User: The target is the DUF7734 domain-containing protein from the Terrabacteria group.

Target sequence: MAITLSAGQRLEKYTQKCPQEVLLVTAEIDQELDEITIFKGFSSSLTRPTAFDPDVPILPESGKIIKIDRIKSPLNPENPDYIEQGLTWETIQPLLDSVGV

Starting nanobody, numbered sequentially along the chain: QLQLVESGGGLVQPGGSLRLSCAASGFTVLEYFMAWVRQPHGKGLEYIATIWRFVDEEWYSDSVKGRFTISRDNAKNTLYLQMNSLKPEDTAMYYCARLRLRRGLLEIEYKGQGTQVTVSS

A model of the two together, with the target as the first chain:
Amino acid sequence: MAITLSAGQRLEKYTQKCPQEVLLVTAEIDQELDEITIFKGFSSSLTRPTAFDPDVPILPESGKIIKIDRIKSPLNPENPDYIEQGLTWETIQPLLDSVGV
Amino acid sequence: QLQLVESGGGLVQPGGSLRLSCAASGFTVLEYFMAWVRQPHGKGLEYIATIWRFVDEEWYSDSVKGRFTISRDNAKNTLYLQMNSLKPEDTAMYYCARLRLRRGLLEIEYKGQGTQVTVSS
């Protein structure tokens, strides 16, 4: 079996290969919804404090991905340029496969 | 405690240049979406440039693209706006802003007191 990457790691690698895209991920973490941006390999939470905890990944393996939106960078503050909205973990798989992540 | 202090505004002739600075305290500029916004006299706020948190990715409005450059100096915790080829329509109060991204939209969380830029002969 090849090295298994987490969902978060695969999404980060996707944005490294596709640096013109921002992924906006809605996930359920500890029974609460969180919004996470993933861009150029960097993940950050939009709803939790920015306090850093190196022992907890931003998108942990226990997190349930609810929705993934693809937005073209650069982000227009008043009119985001969505490529696709409402992807699920299952429906994004062909895209991830197509770029080898 | 949290402060955004703009400086560098003034009177300049058309075609001139200015560099605006925004000194931030109480938070680390690198960790936030930041913007320059402007308000011409008697009009609403206009986003003119944004910079992404943690990475150097920038957005510019069509009215300033190619003429203005947003940047930051993380060591000085300072945001900059380099304004070249200034036009009379660039006359406005310029504000440094800290933004929050929510549901794909950038919203102003904090805005400084502003610095006036006047472009006139």

Expert: All the complexes are computed models, and the binding outcomes are predictions drawn from them, not measurements.

User: The first trial is E58Q. Binder Glu58 only grazes target Pro74. What happens?

Expert: Predicted binding is stronger, and E58Q enters the parent sequence. Gln58 is equally peripheral, but binder Val55 gains contact with target Phe42. Removing a negative charge may help, though the local contacts don't explain the gain.

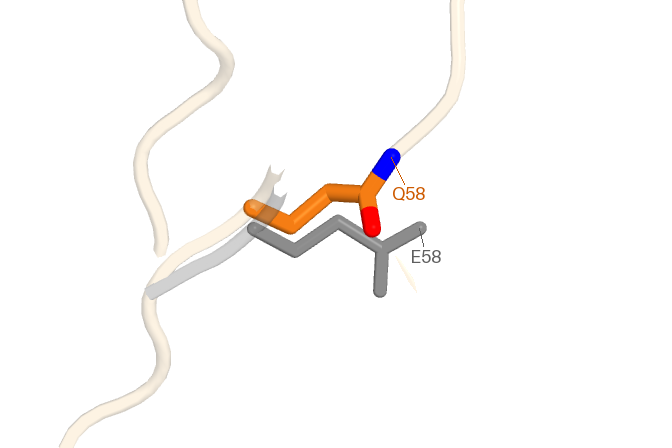
E58Q, with the old side chain gray and the new one orange; target residues, blue in close-ups, are too distant to appear here. Dashes in these pictures mark polar contacts in a single prediction; the discussion ignores those that don't recur across predictions.

User: What about V55M? Binder Val55 rests against target Phe39 and Phe42.

Expert: This strengthens predicted binding and is kept. Met55 touches both rings and reaches target Lys40, while binder Arg103 gains a backbone hydrogen bond to target Tyr82. A longer, flexible hydrophobic chain probably fits this aromatic patch better.

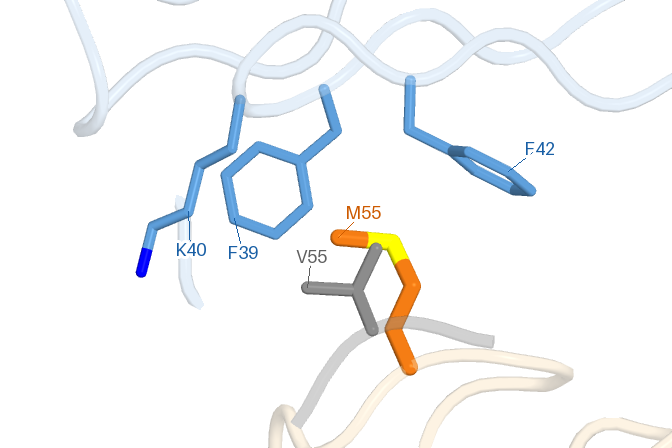
V55M beside target Phe39, Lys40 and Phe42.

User: And T50W+L101N? Binder Thr50 touches target Pro77, and binder Leu101 touches target Leu46 and Leu75.

Expert: Predicted binding is much weaker, so the parent sequence stays. The nanobody docks differently, with Trp50 against target Ile3 and Leu5, and Asn101 hydrogen-bonded to the backbone of target Val101. Added bulk, lost hydrophobic contact or both could be responsible.

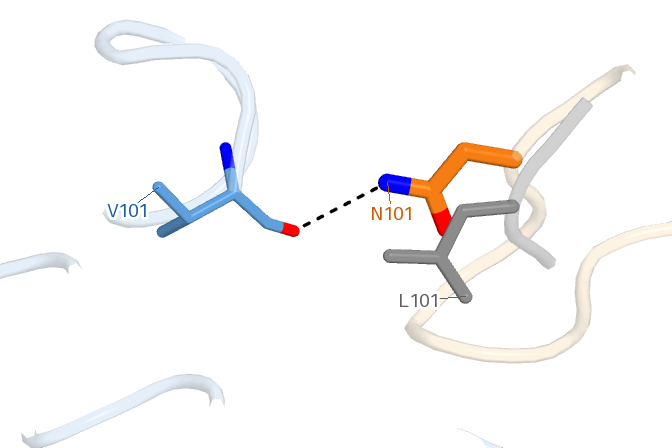
L101N near target Val101, with the old binder overlaid on the new pose.

User: How does L101Q fare, replacing only that leucine against target Leu46 and Leu75?

Expert: It makes predicted binding far weaker. Gln101 hydrogen-bonds to target Thr37 and binder Glu31 meets target Phe52, but the bond to target Tyr82 disappears. A polar amide seems a poor exchange for packing between leucines.

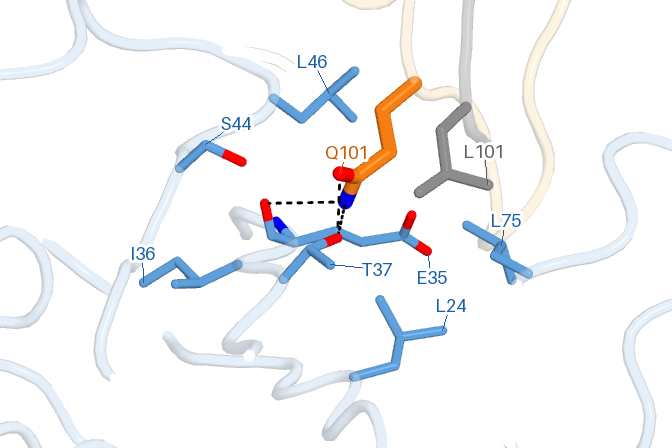
L101Q among target Leu24, Glu35, Thr37, Leu46 and Leu75.

User: Binder Leu105 lies against target Glu78 and Pro80. What does L105W do?

Expert: Predicted binding weakens sharply. Trp105 contacts target Asn79 and Pro80, and the hydrogen bond between the backbones of binder Leu106 and target Pro77 is lost. The large ring may displace the binder loop.

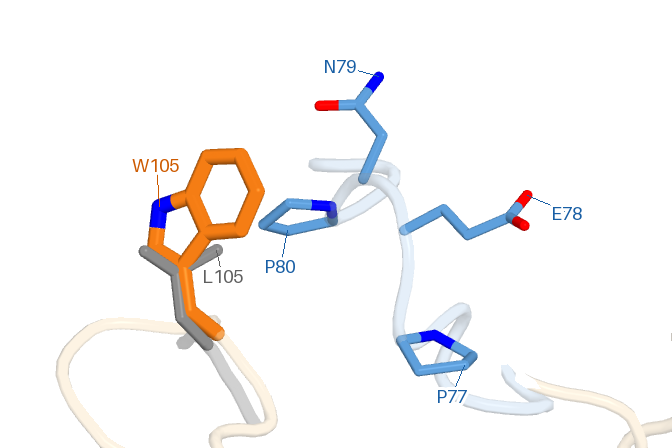
L105W beside target Pro77, Glu78, Asn79 and Pro80.

User: What about R102H+G104E? Binder Arg102 brushes target Glu35, and binder Gly104 lightly touches target Leu24, Leu75, Pro80 and Tyr82.

Expert: The pair gives much weaker predicted binding, with no reliable placement of the nanobody. Glutamate may crowd a largely hydrophobic space, but the two effects can't be separated.

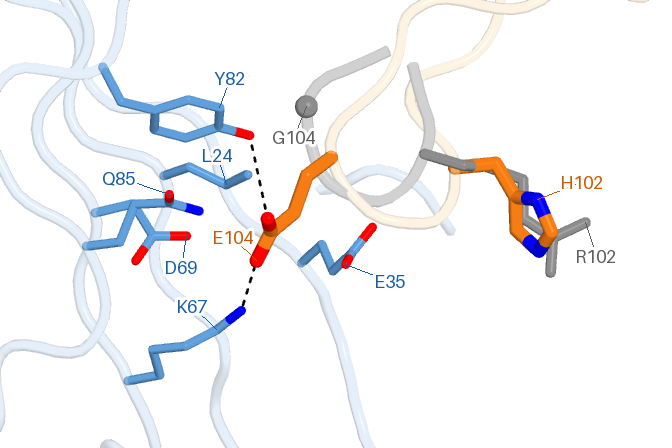
R102H+G104E with nearby target residues, including Leu24, Glu35 and Tyr82.

User: In E31R+W59Q, binder Glu31 starts out skimming target Thr50, while binder Trp59 covers target Pro74 through Pro77. The result?

Expert: Predicted binding is far weaker, and the docking is uncertain. Losing a broad ring against that proline-containing loop is a plausible cause, although the charge reversal may contribute.

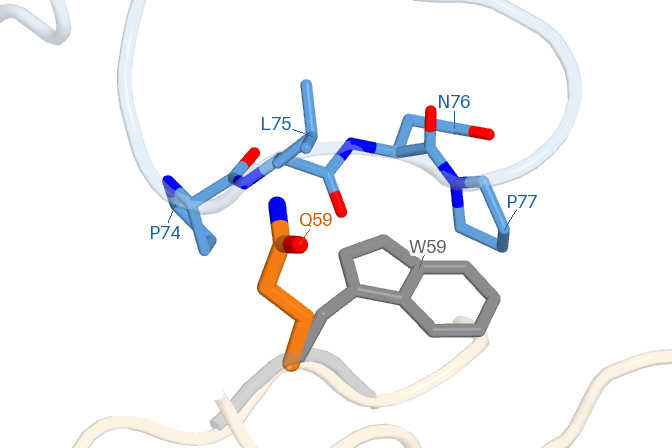
W59Q overlaid on the earlier pose, beside target Pro74, Leu75, Asn76 and Pro77.

User: And T50R, where binder Thr50 sits against target Pro77?

Expert: Much weaker binding is predicted, without a trustworthy pose. Arginine is probably too long and charged for the space threonine occupies.

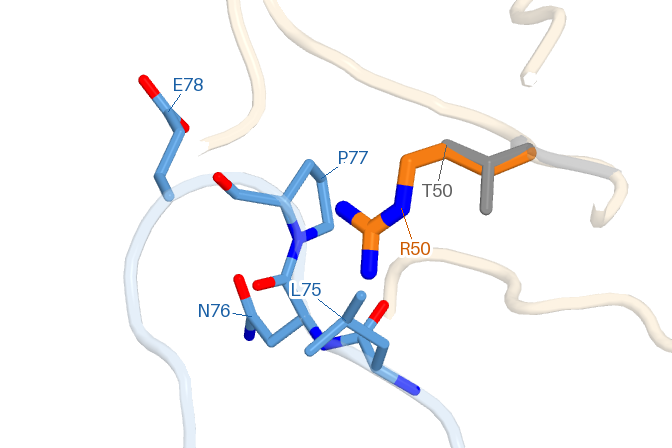
T50R overlaid on the earlier pose, near target Leu75 through Glu78.

User: What comes of F54Y+L101V? Binder Phe54 contacts target Phe42 and Thr50, and binder Leu101 contacts target Leu46 and Leu75.

Expert: Predicted binding becomes much weaker, and the model is too uncertain to assign contacts. Valine may fall short of the target leucines, or tyrosine's hydroxyl may fit poorly.

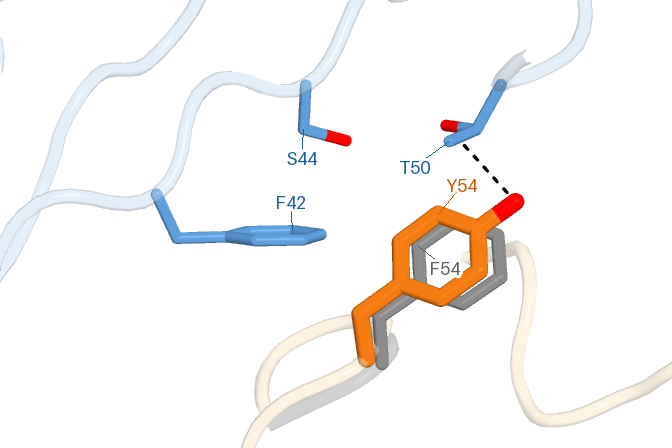
F54Y with target Phe42, Ser44 and Thr50.

User: How about L101Y, at that same contact with target Leu46 and Leu75?

Expert: Predicted binding is far weaker. Tyr101 keeps target Leu46 but trades Leu75 for Leu24. Binder Phe54 loses target Phe42, and the bond to target Tyr82 goes, suggesting that the ring disturbs the wider fit.

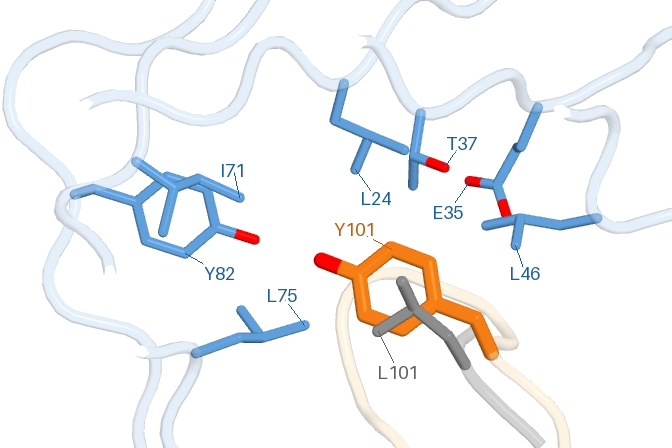
L101Y among target residues including Leu24, Leu46, Leu75 and Tyr82.

User: And F54G+L106F? Binder Phe54 touches target Phe42 and Thr50. Binder Leu106 rests on target Leu75 and Pro77, with a backbone hydrogen bond to the latter.

Expert: Predicted binding is weaker, so neither substitution is kept from this trial. Gly54 makes no stable contact, while Phe106 retains the packing without the hydrogen bond. Removing the ring at 54 may be the cost, but it isn't tested alone.

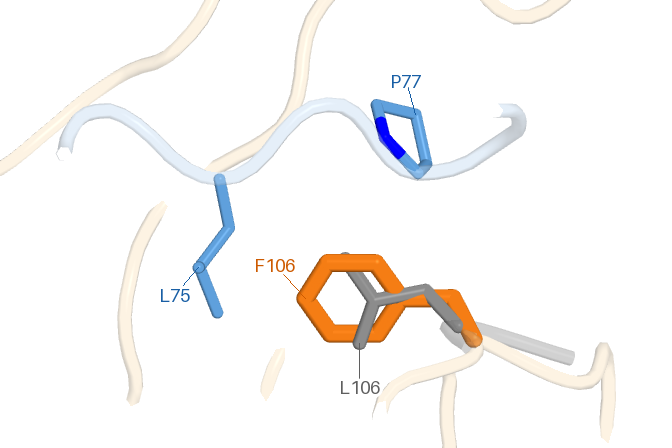
L106F against target Leu75 and Pro77.

User: What about W52F+L106F? Binder Trp52 contacts target Val22, Thr37, Phe39 and Leu75, and binder Leu106 again starts on target Leu75 and Pro77.

Expert: Predicted binding is stronger, and both substitutions join the parent sequence. Phe52 keeps all those partners except Thr37, and Phe106 keeps its packing but not the backbone bond.

Binder Phe33 now meets target Leu75, binder Arg53 hydrogen-bonds to target Ser44, and binder Gly104 takes over from Arg103 in bonding to target Tyr82. Binder Leu101 and Leu105 lose target Leu75 and Pro80, respectively. The smaller ring at 52 may let the loops resettle, though neither substitution can take sole credit.

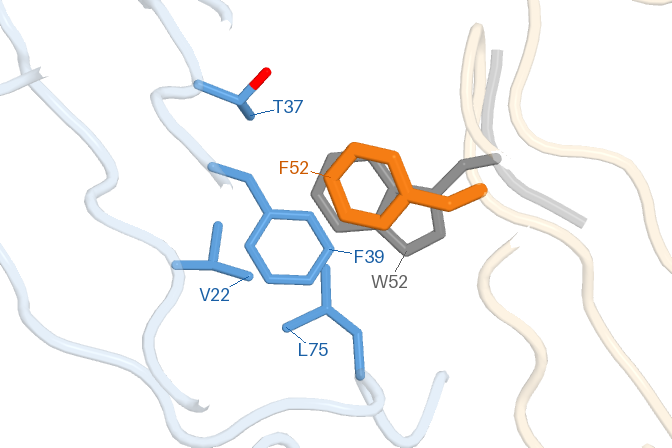
W52F with target Val22, Thr37, Phe39 and Leu75.

User: Binder Arg53 hydrogen-bonds to target Ser44 and the Ser45 backbone, and leans on target Leu46. What does R53L do?

Expert: It greatly weakens predicted binding. Leu53 touches target Thr37 and Ser44, and binder Glu31, Glu57 and Leu101 gain target Thr50, Pro74 and Leu24, respectively. That packing apparently cannot replace arginine's hydrogen bonds.

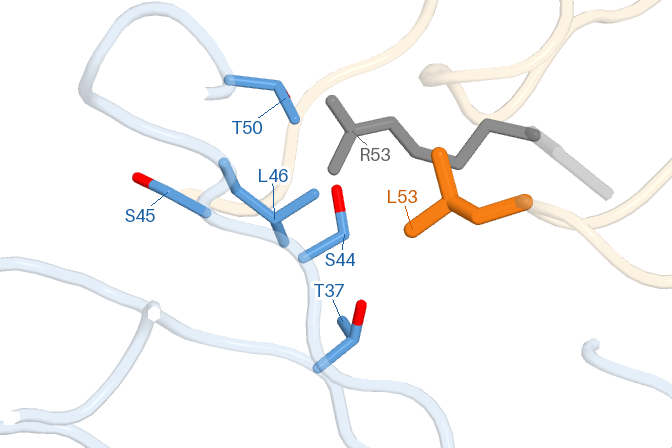
R53L beside target Thr37, Ser44, Ser45, Leu46 and Thr50.

User: And R103I? Binder Arg103 hydrogen-bonds through its backbone to target Glu35.

Expert: Predicted binding is much weaker. Ile103 hardly reaches Glu35, and the bond is gone. Isoleucine branches next to the backbone, which may distort the loop.

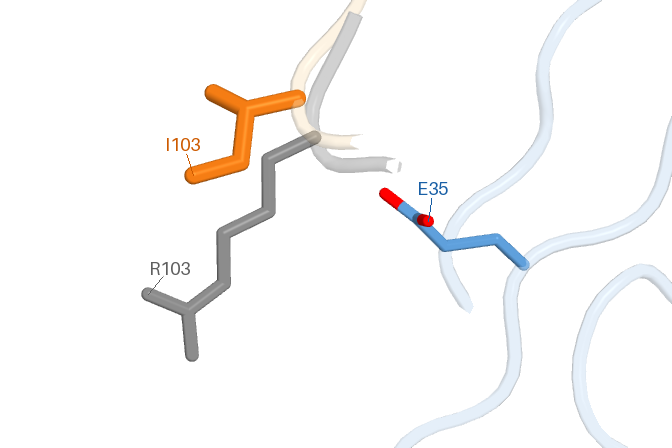
R103I near target Glu35.

User: What happens with M55R, where binder Met55 lies on target Phe39 and Phe42?

Expert: The prediction is far weaker binding, with no dependable pose. This patch accepts valine and methionine, so burying a charge is the likely problem.

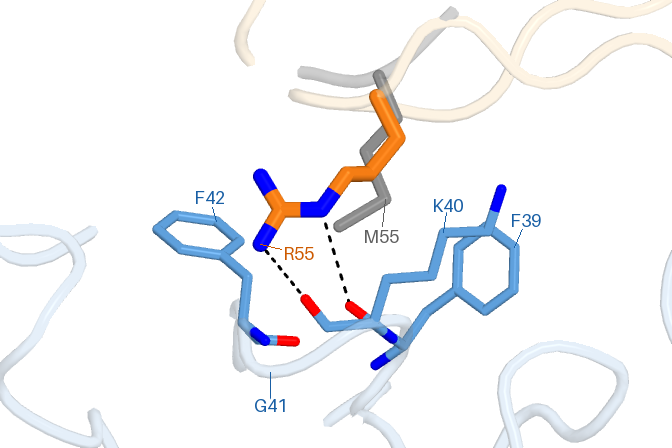
M55R with target Phe39, Lys40, Gly41 and Phe42.

User: How does R103L fare, at the binder's backbone bond to target Glu35?

Expert: Predicted binding is essentially unchanged, and the parent sequence keeps arginine. Leu103 preserves the bond. Set beside isoleucine, this suggests that backbone geometry matters more here than charge.

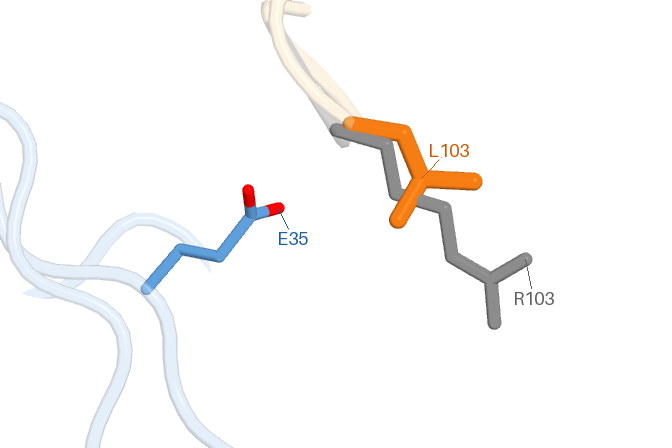
R103L near target Glu35.

User: And G104S? The backbone of binder Gly104 hydrogen-bonds to target Tyr82.

Expert: Predicted binding turns much weaker. Ser104 touches Tyr82 but loses the bond. Even a small side chain may prevent the close approach or backbone shape that glycine allows.

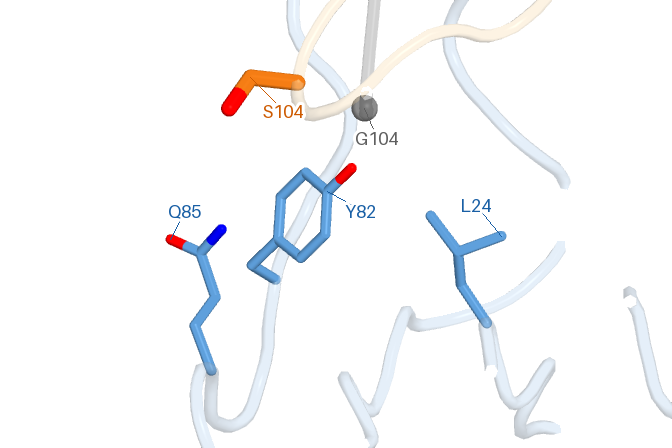
G104S beside target Leu24, Tyr82 and Gln85.

User: Which design ranks highest overall?

Expert: The one carrying W52F+V55M+E58Q+L106F, with far stronger predicted binding than the start and a confidently modeled interface.

Its sequence: QLQLVESGGGLVQPGGSLRLSCAASGFTVLEYFMAWVRQPHGKGLEYIATIFRFMDEQWYSDSVKGRFTISRDNAKNTLYLQMNSLKPEDTAMYYCARLRLRRGLFEIEYKGQGTQVTVSS

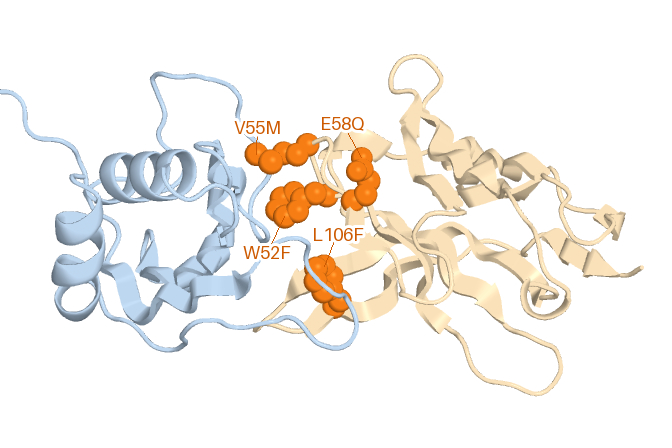
The whole final complex, with the target pale blue, the binder pale orange and side chains that differ from the start as orange spheres.

User: What does this target want from a binder?

Expert: The predictions favor well-sized hydrophobic side chains on two target surfaces. Around the target's Phe39 and Phe42, these are binder Phe52, Phe54 and Met55, with binder Glu57 forming a salt bridge to target Lys40. Along the target loop from Pro74 to Glu78, they are the binder's aromatic Phe33, Tyr47, Trp59 and Phe106, beside a small Thr50. Positions 33, 47 and 57 are never varied, so their roles rest on modeled contacts alone.

Elsewhere on the binder, the predictions favor leucine at 101 against target Leu46, neutral glutamine at 58, and arginine at 53 for hydrogen bonds to target Ser44 and Ser45. Arginine or leucine at 103 and glycine at 104 preserve backbone bonds to target Glu35 and Tyr82. They disfavor arginine at binder positions 50 and 55, polar or bulky replacements at 101, tryptophan at 105, isoleucine at 103, and even a side chain as small as serine's at 104.